Mutations at the binding site of a 2'-5' RNA ligase family protein from Marivirga

One histidine stands out in the site described here: it is the first of a pair in the target, each two positions ahead of a threonine, the paired motif typical of this protein family. The target is a 2'-5' RNA ligase family protein from Marivirga, and the binder is a minibinder of 64 residues. Every structure and every ranking below comes from computation; none has been tested in the laboratory.

Target sequence: MKLSKKENKQESLFFIAISPVGRVQESIYEVKTTISQKYETKGAFRSPGHITLQMPFKKKENKIPAMAEALTDFSGSFSKFNIDLKNFGAFEPRVVYIQVKENPELEILQSELQKLLKQFQIFNSTYKLRGFNPHVTVAFRDLQKHQFYKLWNEYKDKSFESSFRAEGLTLFKHNGKEWEDHLFFPFIEG
Starting binder sequence: MTDLQKELLQVLSIFENDEKFKSQFKSKFTPEDFKTEEGVLSMLKFAYGYVDGKPAFFEFFPDN

Here is the predicted structure of the unmutated complex.
Amino acid sequence: MKLSKKENKQESLFFIAISPVGRVQESIYEVKTTISQKYETKGAFRSPGHITLQMPFKKKENKIPAMAEALTDFSGSFSKFNIDLKNFGAFEPRVVYIQVKENPELEILQSELQKLLKQFQIFNSTYKLRGFNPHVTVAFRDLQKHQFYKLWNEYKDKSFESSFRAEGLTLFKHNGKEWEDHLFFPFIEG
Amino acid sequence: MTDLQKELLQVLSIFENDEKFKSQFKSKFTPEDFKTEEGVLSMLKFAYGYVDGKPAFFEFFPDN
Repeated sequence: MKLSKKENKQESLFFIAISPVGRVQESIYEVKTTISQKYETKGAFRSPGHITLQMPFKKKENKIPAMAEALTDFSGSFSKFNIDLKNFGAFEPRVVYIQVKENPELEILQSELQKLLKQFQIFNSTYKLRGFNPHVTVAFRDLQKHQFYKLWNEYKDKSFESSFRAEGLTLFKHNGKEWEDHLFFPFIEG
Repeated sequence: MTDLQKELLQVLSIFENDEKFKSQFKSKFTPEDFKTEEGVLSMLKFAYGYVDGKPAFFEFFPDN
């Protein structure tokens, strides 16, 4: 068996999310671009638009194939489903996001994903304590507090409505600068 | 250990080589904070909210 010294010791950062598809992803990008140009914030471009199901975790790269096999089997037991996005919300004073409308299928998916990930020593007990609050972040990280309040005052009453079909899970991997699509685990057609 | 304590250790491992994070974390928390649910949640909120040169996690845990 051939193992590189770097490959055996390397840990990477990952997270798991649903990626919007087609024109919805383009619309999210346009929102990010408009906000970035006006409010001098670029942190939201470190990842494409997404709805997080599992917060970032560190894992050895040689452990990913087994987890990926389990995620493939897991996603194969879920059908594609609709997700509706409506208007904006904020987590004061740092985050502006697009709201995800209440979605029981998404909540079940996230709950079952947590059970699976625990088998791989990935823990997410805070969702049990505080609840699952799905959202699509469009400004954060390098958003200055004074800019946050200007941005939120403009966006709190803005309309945004869009819908897409959730097609699977994306495993994102951090490359040192930004998050890249690493693996995709499709849902079944139904 | 509880699943919440295990989650905290999982998150803290991301910052193991970040001396600024470790200094700020040690100045805010004591070992006794690790022994209670409230303490561990406070530690998690601090770590998830840390933005200095690392992936910012507070979009993932927005209850601040």

The paired histidines are H50 and H135 of the target. Around them the site offers greasy and aromatic surface (L13, F15, M55, P56, F140, W179) and several positive charges (K58, K118, R130, R141). The starting binder meets it with helix 1, with helix 4, and with the loop that follows helix 4 to the end of the chain. Each design below changes the reference, meaning the best-ranked design up to that point.

Design 1 carries E7K. It ranks far worse than the reference, which stays unchanged. E7 sits on helix 1, where its side chain packs against target F123 and N124 and hydrogen-bonds to T126 and to the backbone of S125 and T126. With K7 the model offers no placement that can be trusted. Lysine reverses the charge, and probably cannot replace glutamate in this polar network.

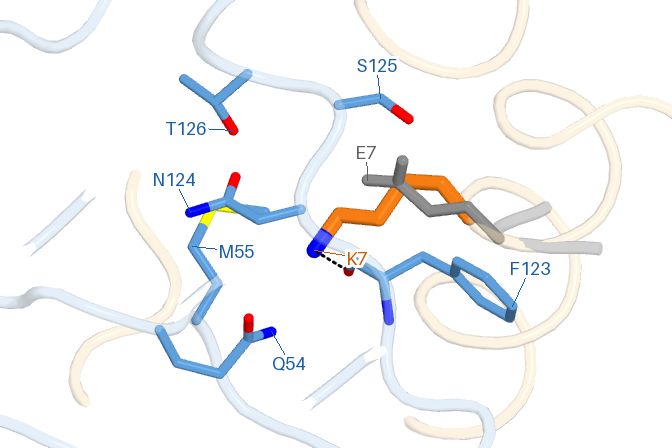
Close-up of E7K near target residues F123, N124, S125 and T126, with the old side chain in gray, the new one in orange and the target's residues in blue. Dashes in these pictures mark polar contacts in a single prediction; only those that persist from model to model count as bonds in the text.

Design 2 carries P55E. By the score it is inferior, and the reference stays. P55, at the end of helix 4, packs on target L13, H174 and W179. The position of E55 is not predicted reliably. A charged side chain is likely a poor match for a leucine and a tryptophan.

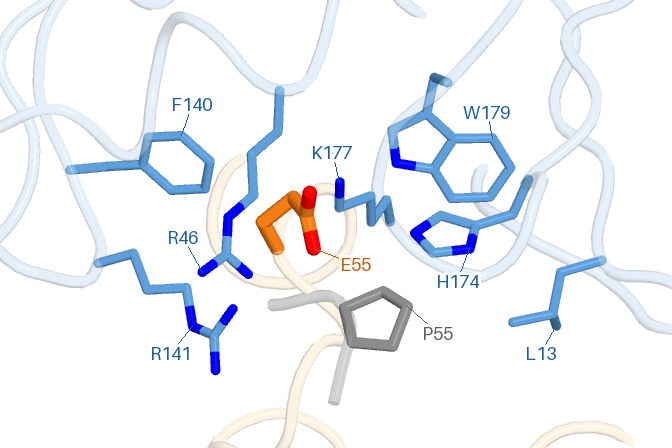
Close-up of P55E near target residues L13, H174 and W179.

Design 3 carries E59Q. It ranks better and becomes the new reference. In the loop after helix 4, E59 hydrogen-bonds to target T137, packs on T137 and F140, and makes a backbone hydrogen bond to H135. Q59 only grazes F91, and elsewhere P55 loses L13 while F58 loses R94 and F140. The contacts do not explain the gain, since they mostly shrink.

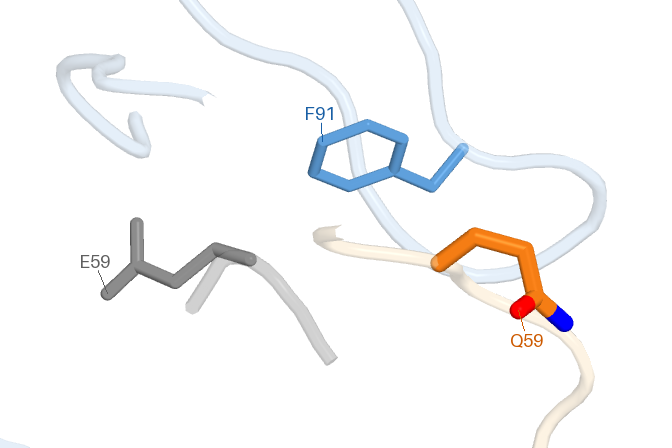
Close-up of E59Q near target residue F91, with the old binder laid onto the new pose.

Design 4 carries Q10F+S13D, both on helix 1. The pair ranks far worse, so the reference is kept. Q10 packs on target F57 and I122, and its side chain hydrogen-bonds to the backbone of F123; S13 makes a backbone hydrogen bond to K58. Neither new side chain can be placed with confidence. Phenylalanine cannot supply glutamine's side-chain hydrogen bond, which may matter, but the two mutations are not separated.

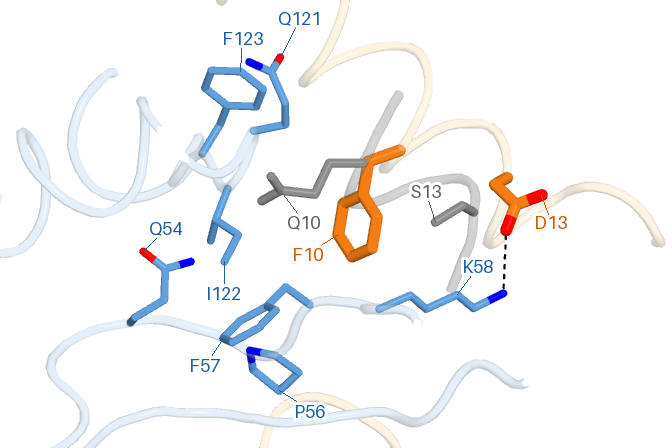
Close-up of Q10F+S13D near target residues F57, K58, I122 and F123.

Design 5 carries G53R. Its ranking is far worse, and the reference holds. G53, near the end of helix 4, has no lasting contact with the target here, and the model cannot settle where R53 goes. The likeliest problem is a long, charged side chain arriving where there was none.

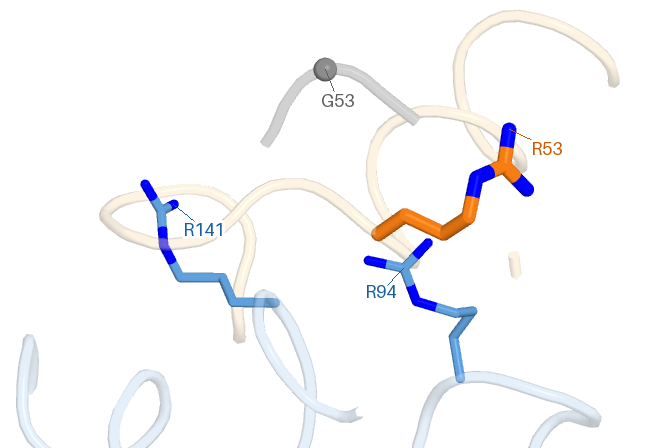
Close-up of G53R near target residues R94 and R141, with the variant laid onto the earlier design's pose.

Design 6 carries L4P+L41M. It is far inferior by the score and is not carried forward. On helix 1, L4 packs on target S125 and L129, while P4 keeps only S125. On helix 4, the contact of residue 41 moves from R130 to L129. The whole pose shifts, and E7 gains a hydrogen bond to S125. Proline's smaller side chain may explain the loss of L129, though the ranking cannot be assigned to either mutation.

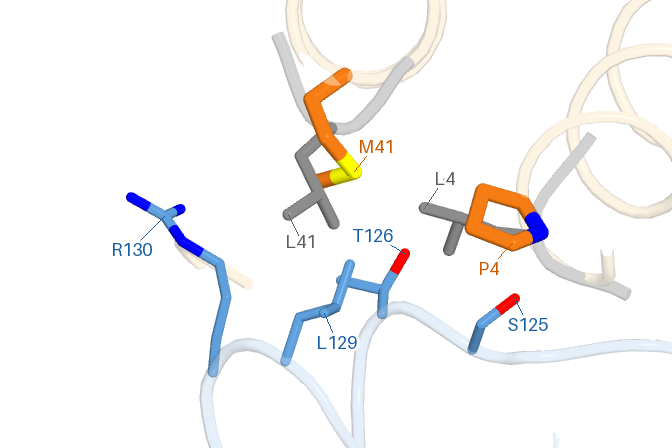
Close-up of L4P+L41M near target residues S125, T126, L129 and R130.

Design 7 carries L41I+F60I. Again the ranking is far worse and the reference stays. I41 packs on target L129 where L41 packs on R130. F60, in the final loop, packs on T126, but I60 finds no stable partner. The pose shifts, and E7 now packs on S125. Isoleucine is smaller than phenylalanine and not aromatic, a possible cause of the lost contact; which mutation does the damage is unknown.

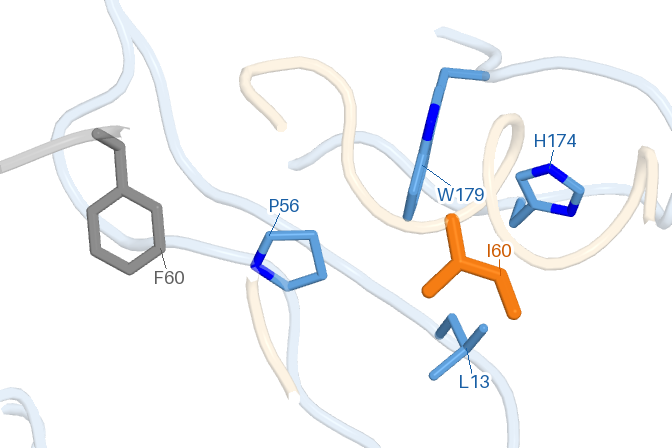
Close-up of the F60I part of this design near target residues L13, P56, H174 and W179, with the old binder laid onto the new pose.

Design 8 carries D3R. It ranks far worse and leaves the reference in place. D3, near the start of helix 1, forms a salt bridge with target K118 and packs on F123. R3 has no dependable position. Arginine would bring a positive charge towards a lysine, so repulsion is the probable reason.

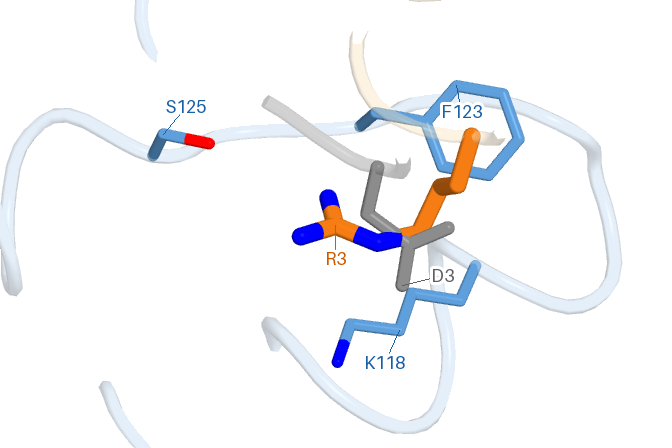
Close-up of D3R near target residues K118, F123 and S125.

Design 9 carries E7K once more, now on the reference that has Q59. The outcome is the same as before: far worse, with no change of reference. E7 holds the same contacts with F123, N124, S125 and T126, and K7 again lacks a credible pose. The penalty therefore does not depend on whether residue 59 is glutamate or glutamine, which fits the inference that this site needs glutamate's chemistry.

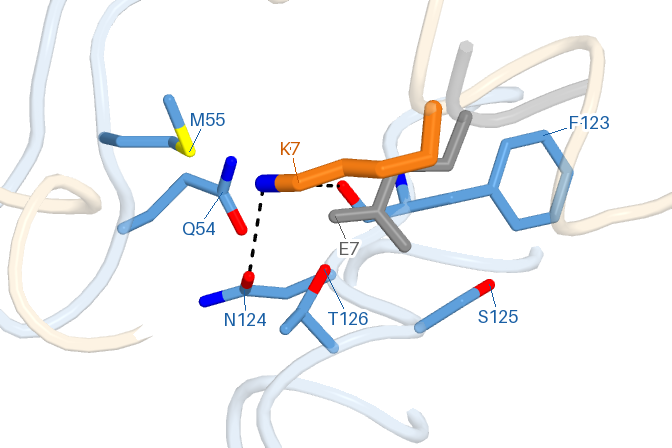
Close-up of E7K on the later reference, near target residues F123, N124, S125 and T126.

Design 10 carries S13Y. It is far inferior by the score, and the reference remains. Locally, Y13 adds contacts: it hydrogen-bonds to target E11 and packs on E11 and K58, and the backbone hydrogen bond to K58 persists. But the pose shifts. L4 loses S125 and L129, and E7 loses its hydrogen bond to the backbone of T126, while E7 gains contacts with S125 and L41 gains L129. Tyrosine's bulk may displace the helix.

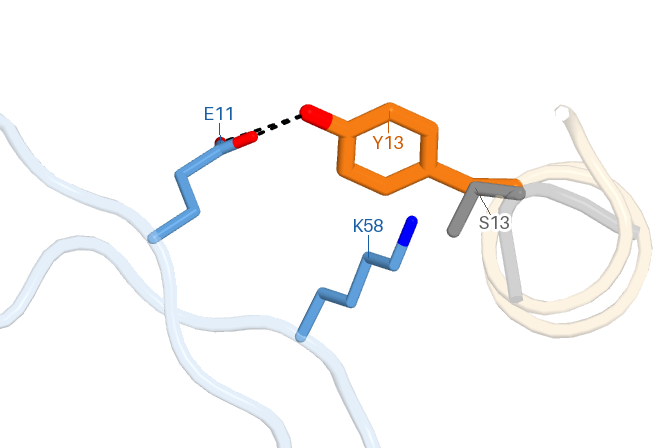
Close-up of S13Y near target residues E11 and K58.

Design 11 carries D52N. It ranks far worse, so nothing changes in the reference. D52, on helix 4, forms a salt bridge with target R141; N52 hardly reaches that arginine. The pose shifts, and L41 loses R130. Asparagine has nearly the same size but no charge, which points to the charge as what counts.

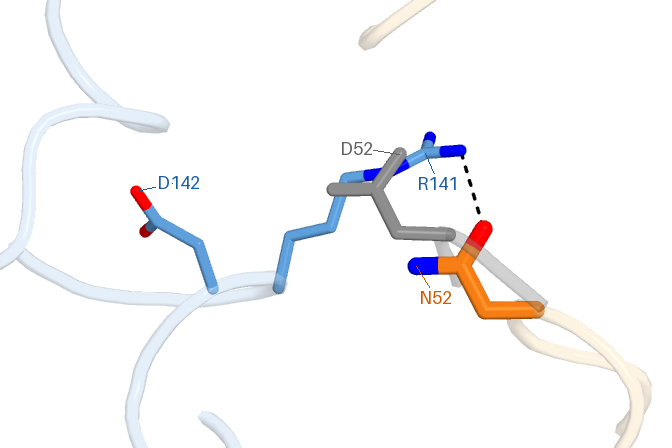
Close-up of D52N near target residues R141 and D142.

Design 12 carries P55Y+F57P. The pair ranks better and becomes the reference. In the previous pose P55 just brushes target R94, and F57 just brushes E92 and P93. Now Y55 packs on L13, H174 and W179, with a backbone hydrogen bond to W179, and P57 packs on F15, P56 and W179, with backbone hydrogen bonds to H50 and T52. The pose shifts: V51 gains P56 but loses R141, D52 gains F140, G53 gains a backbone hydrogen bond to R46, and both L41 and F61 lose R130. An aromatic ring plausibly suits the greasy patch around W179, but the gain belongs to the pair.

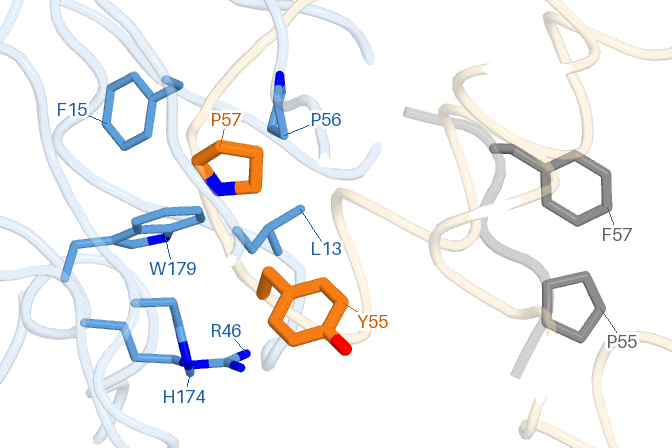
Close-up of P55Y+F57P near target residues L13, F15, P56, H174 and W179, with the old binder laid onto the new pose.

Design 13 carries Q59F. It is superior by the score and takes over as the reference. Q59 packs on target M55 alone, whereas F59 packs on T52, M55 and P56. D52 regains its salt bridge with R141, and F58 gains a backbone hydrogen bond to T52; Q10 loses target F57. A large hydrophobic ring probably fits this mostly nonpolar surface better than an amide.

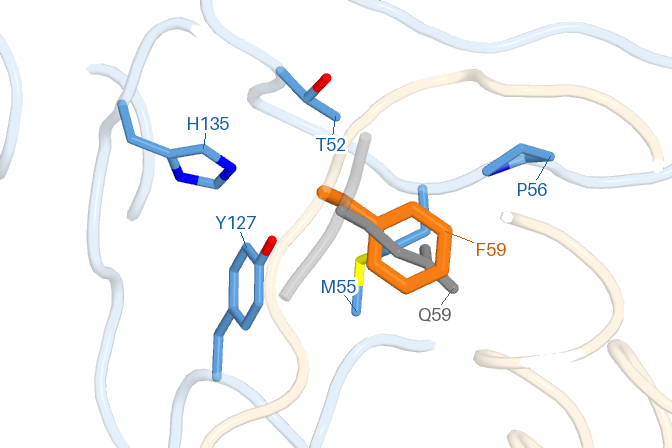
Close-up of Q59F near target residues T52, M55 and P56.

Design 14 carries G53R on this newer reference. It ranks worse and is left behind. G53 makes a backbone hydrogen bond to target R46; R53 instead lies against R141, like charge beside like charge. D52 loses its salt bridge with R141, and F58 exchanges S47 and T52 for G43 and T137. Repulsion between the arginines is a reasonable explanation.

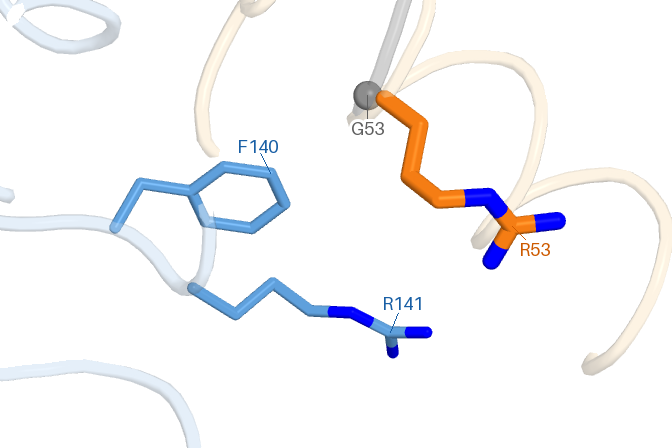
Close-up of G53R on the later reference, near target residues F140 and R141.

Design 15 carries P62Q. Its ranking is worse, and the reference stands. P62, in the final loop, packs on target Y127 and R130, while Q62 packs on F91 and N133. The polar side chain is perhaps less at home against the tyrosine.

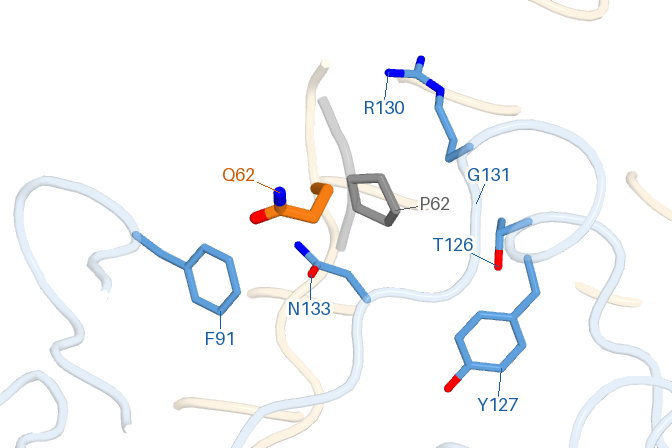
Close-up of P62Q near target residues F91, Y127, R130 and N133.

Design 16 carries F61E. By the score it is inferior, so the reference is retained. F61, also in the final loop, packs on target T126; E61 forms a salt bridge with R141 instead. Meanwhile A56 loses its backbone hydrogen bond to S47, and F58 loses A44 and S47. The new charge pairing seemingly does not repay the lost packing.

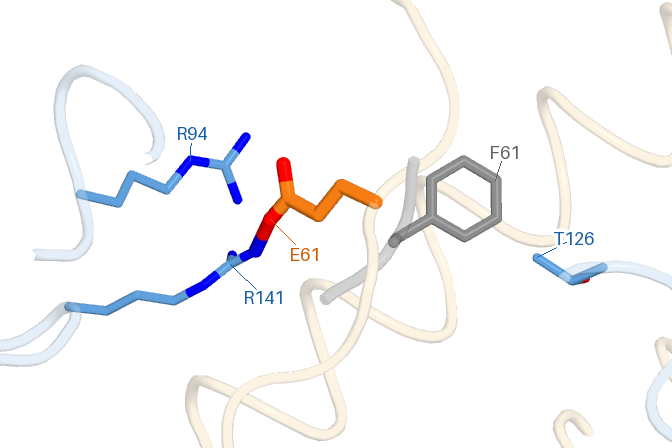
Close-up of F61E near target residues T126 and R141.

Design 17 carries D63P. It ranks level with the reference, which is kept. D63 lightly touches target R130, and P63 does little more, touching R130 and N133. E37 gains L129, F60 gains V95 and N64 gains a hydrogen bond to R130, but D52 loses its salt bridge with R141, A56 loses its backbone hydrogen bond to S47, and F58 loses S47. Gains and losses may roughly cancel.

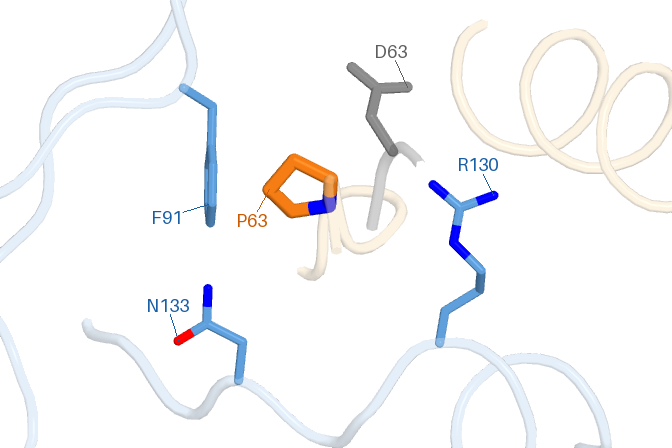
Close-up of D63P near target residues F91, R130 and N133.

Design 13 is therefore the best overall. It differs from the starting binder by P55Y, F57P and E59F, ranks far better than it, and has an interface predicted with confidence.

Final binder sequence: MTDLQKELLQVLSIFENDEKFKSQFKSKFTPEDFKTEEGVLSMLKFAYGYVDGKYAPFFFFPDN

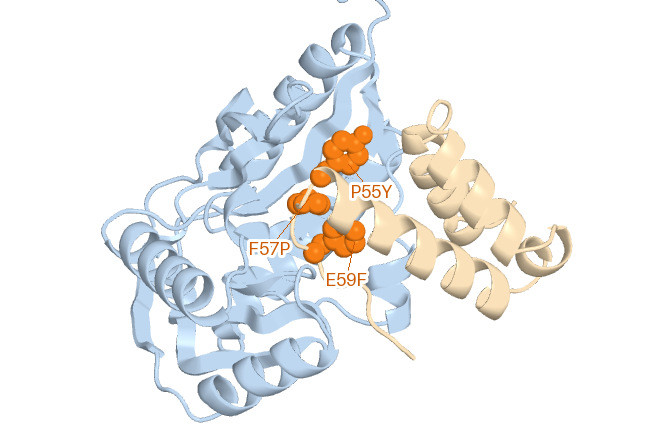
The whole final complex, with the target in pale blue, the binder in pale orange and the side chains that differ from the start as orange spheres.

Taken together, the predictions favor a binder that answers this target's positive charges with well-placed acids and covers its greasy surface with rings. On helix 1, position 3 favors aspartate facing K118, and position 7 favors glutamate for the polar stretch from N124 to T126; a positive charge at either is heavily penalized. Position 13 favors a small residue over tyrosine, even though tyrosine adds contacts of its own. On helix 4, position 52 favors aspartate opposite R141, and position 53 favors glycine, since arginine fails there on two references.

In the loop region, position 59 favors phenylalanine against T52, M55 and P56, with glutamine ranking above glutamate before it. Tyrosine at 55 and proline at 57 are favored as a pair, covering L13, F15, P56 and W179; their separate shares are unknown, though glutamate at 55 ranks worse. Phenylalanine at 61 and proline at 62 are preferred to the polar replacements tried, while position 63 appears tolerant. Doubt remains over positions 4, 10, 41 and 60, where changes were made only in combination. What to avoid is clearer: positive charge near K118 or R141, loss of the acid that pairs with R141, and new bulk or charge that gains a local contact while disturbing the rest of the pose.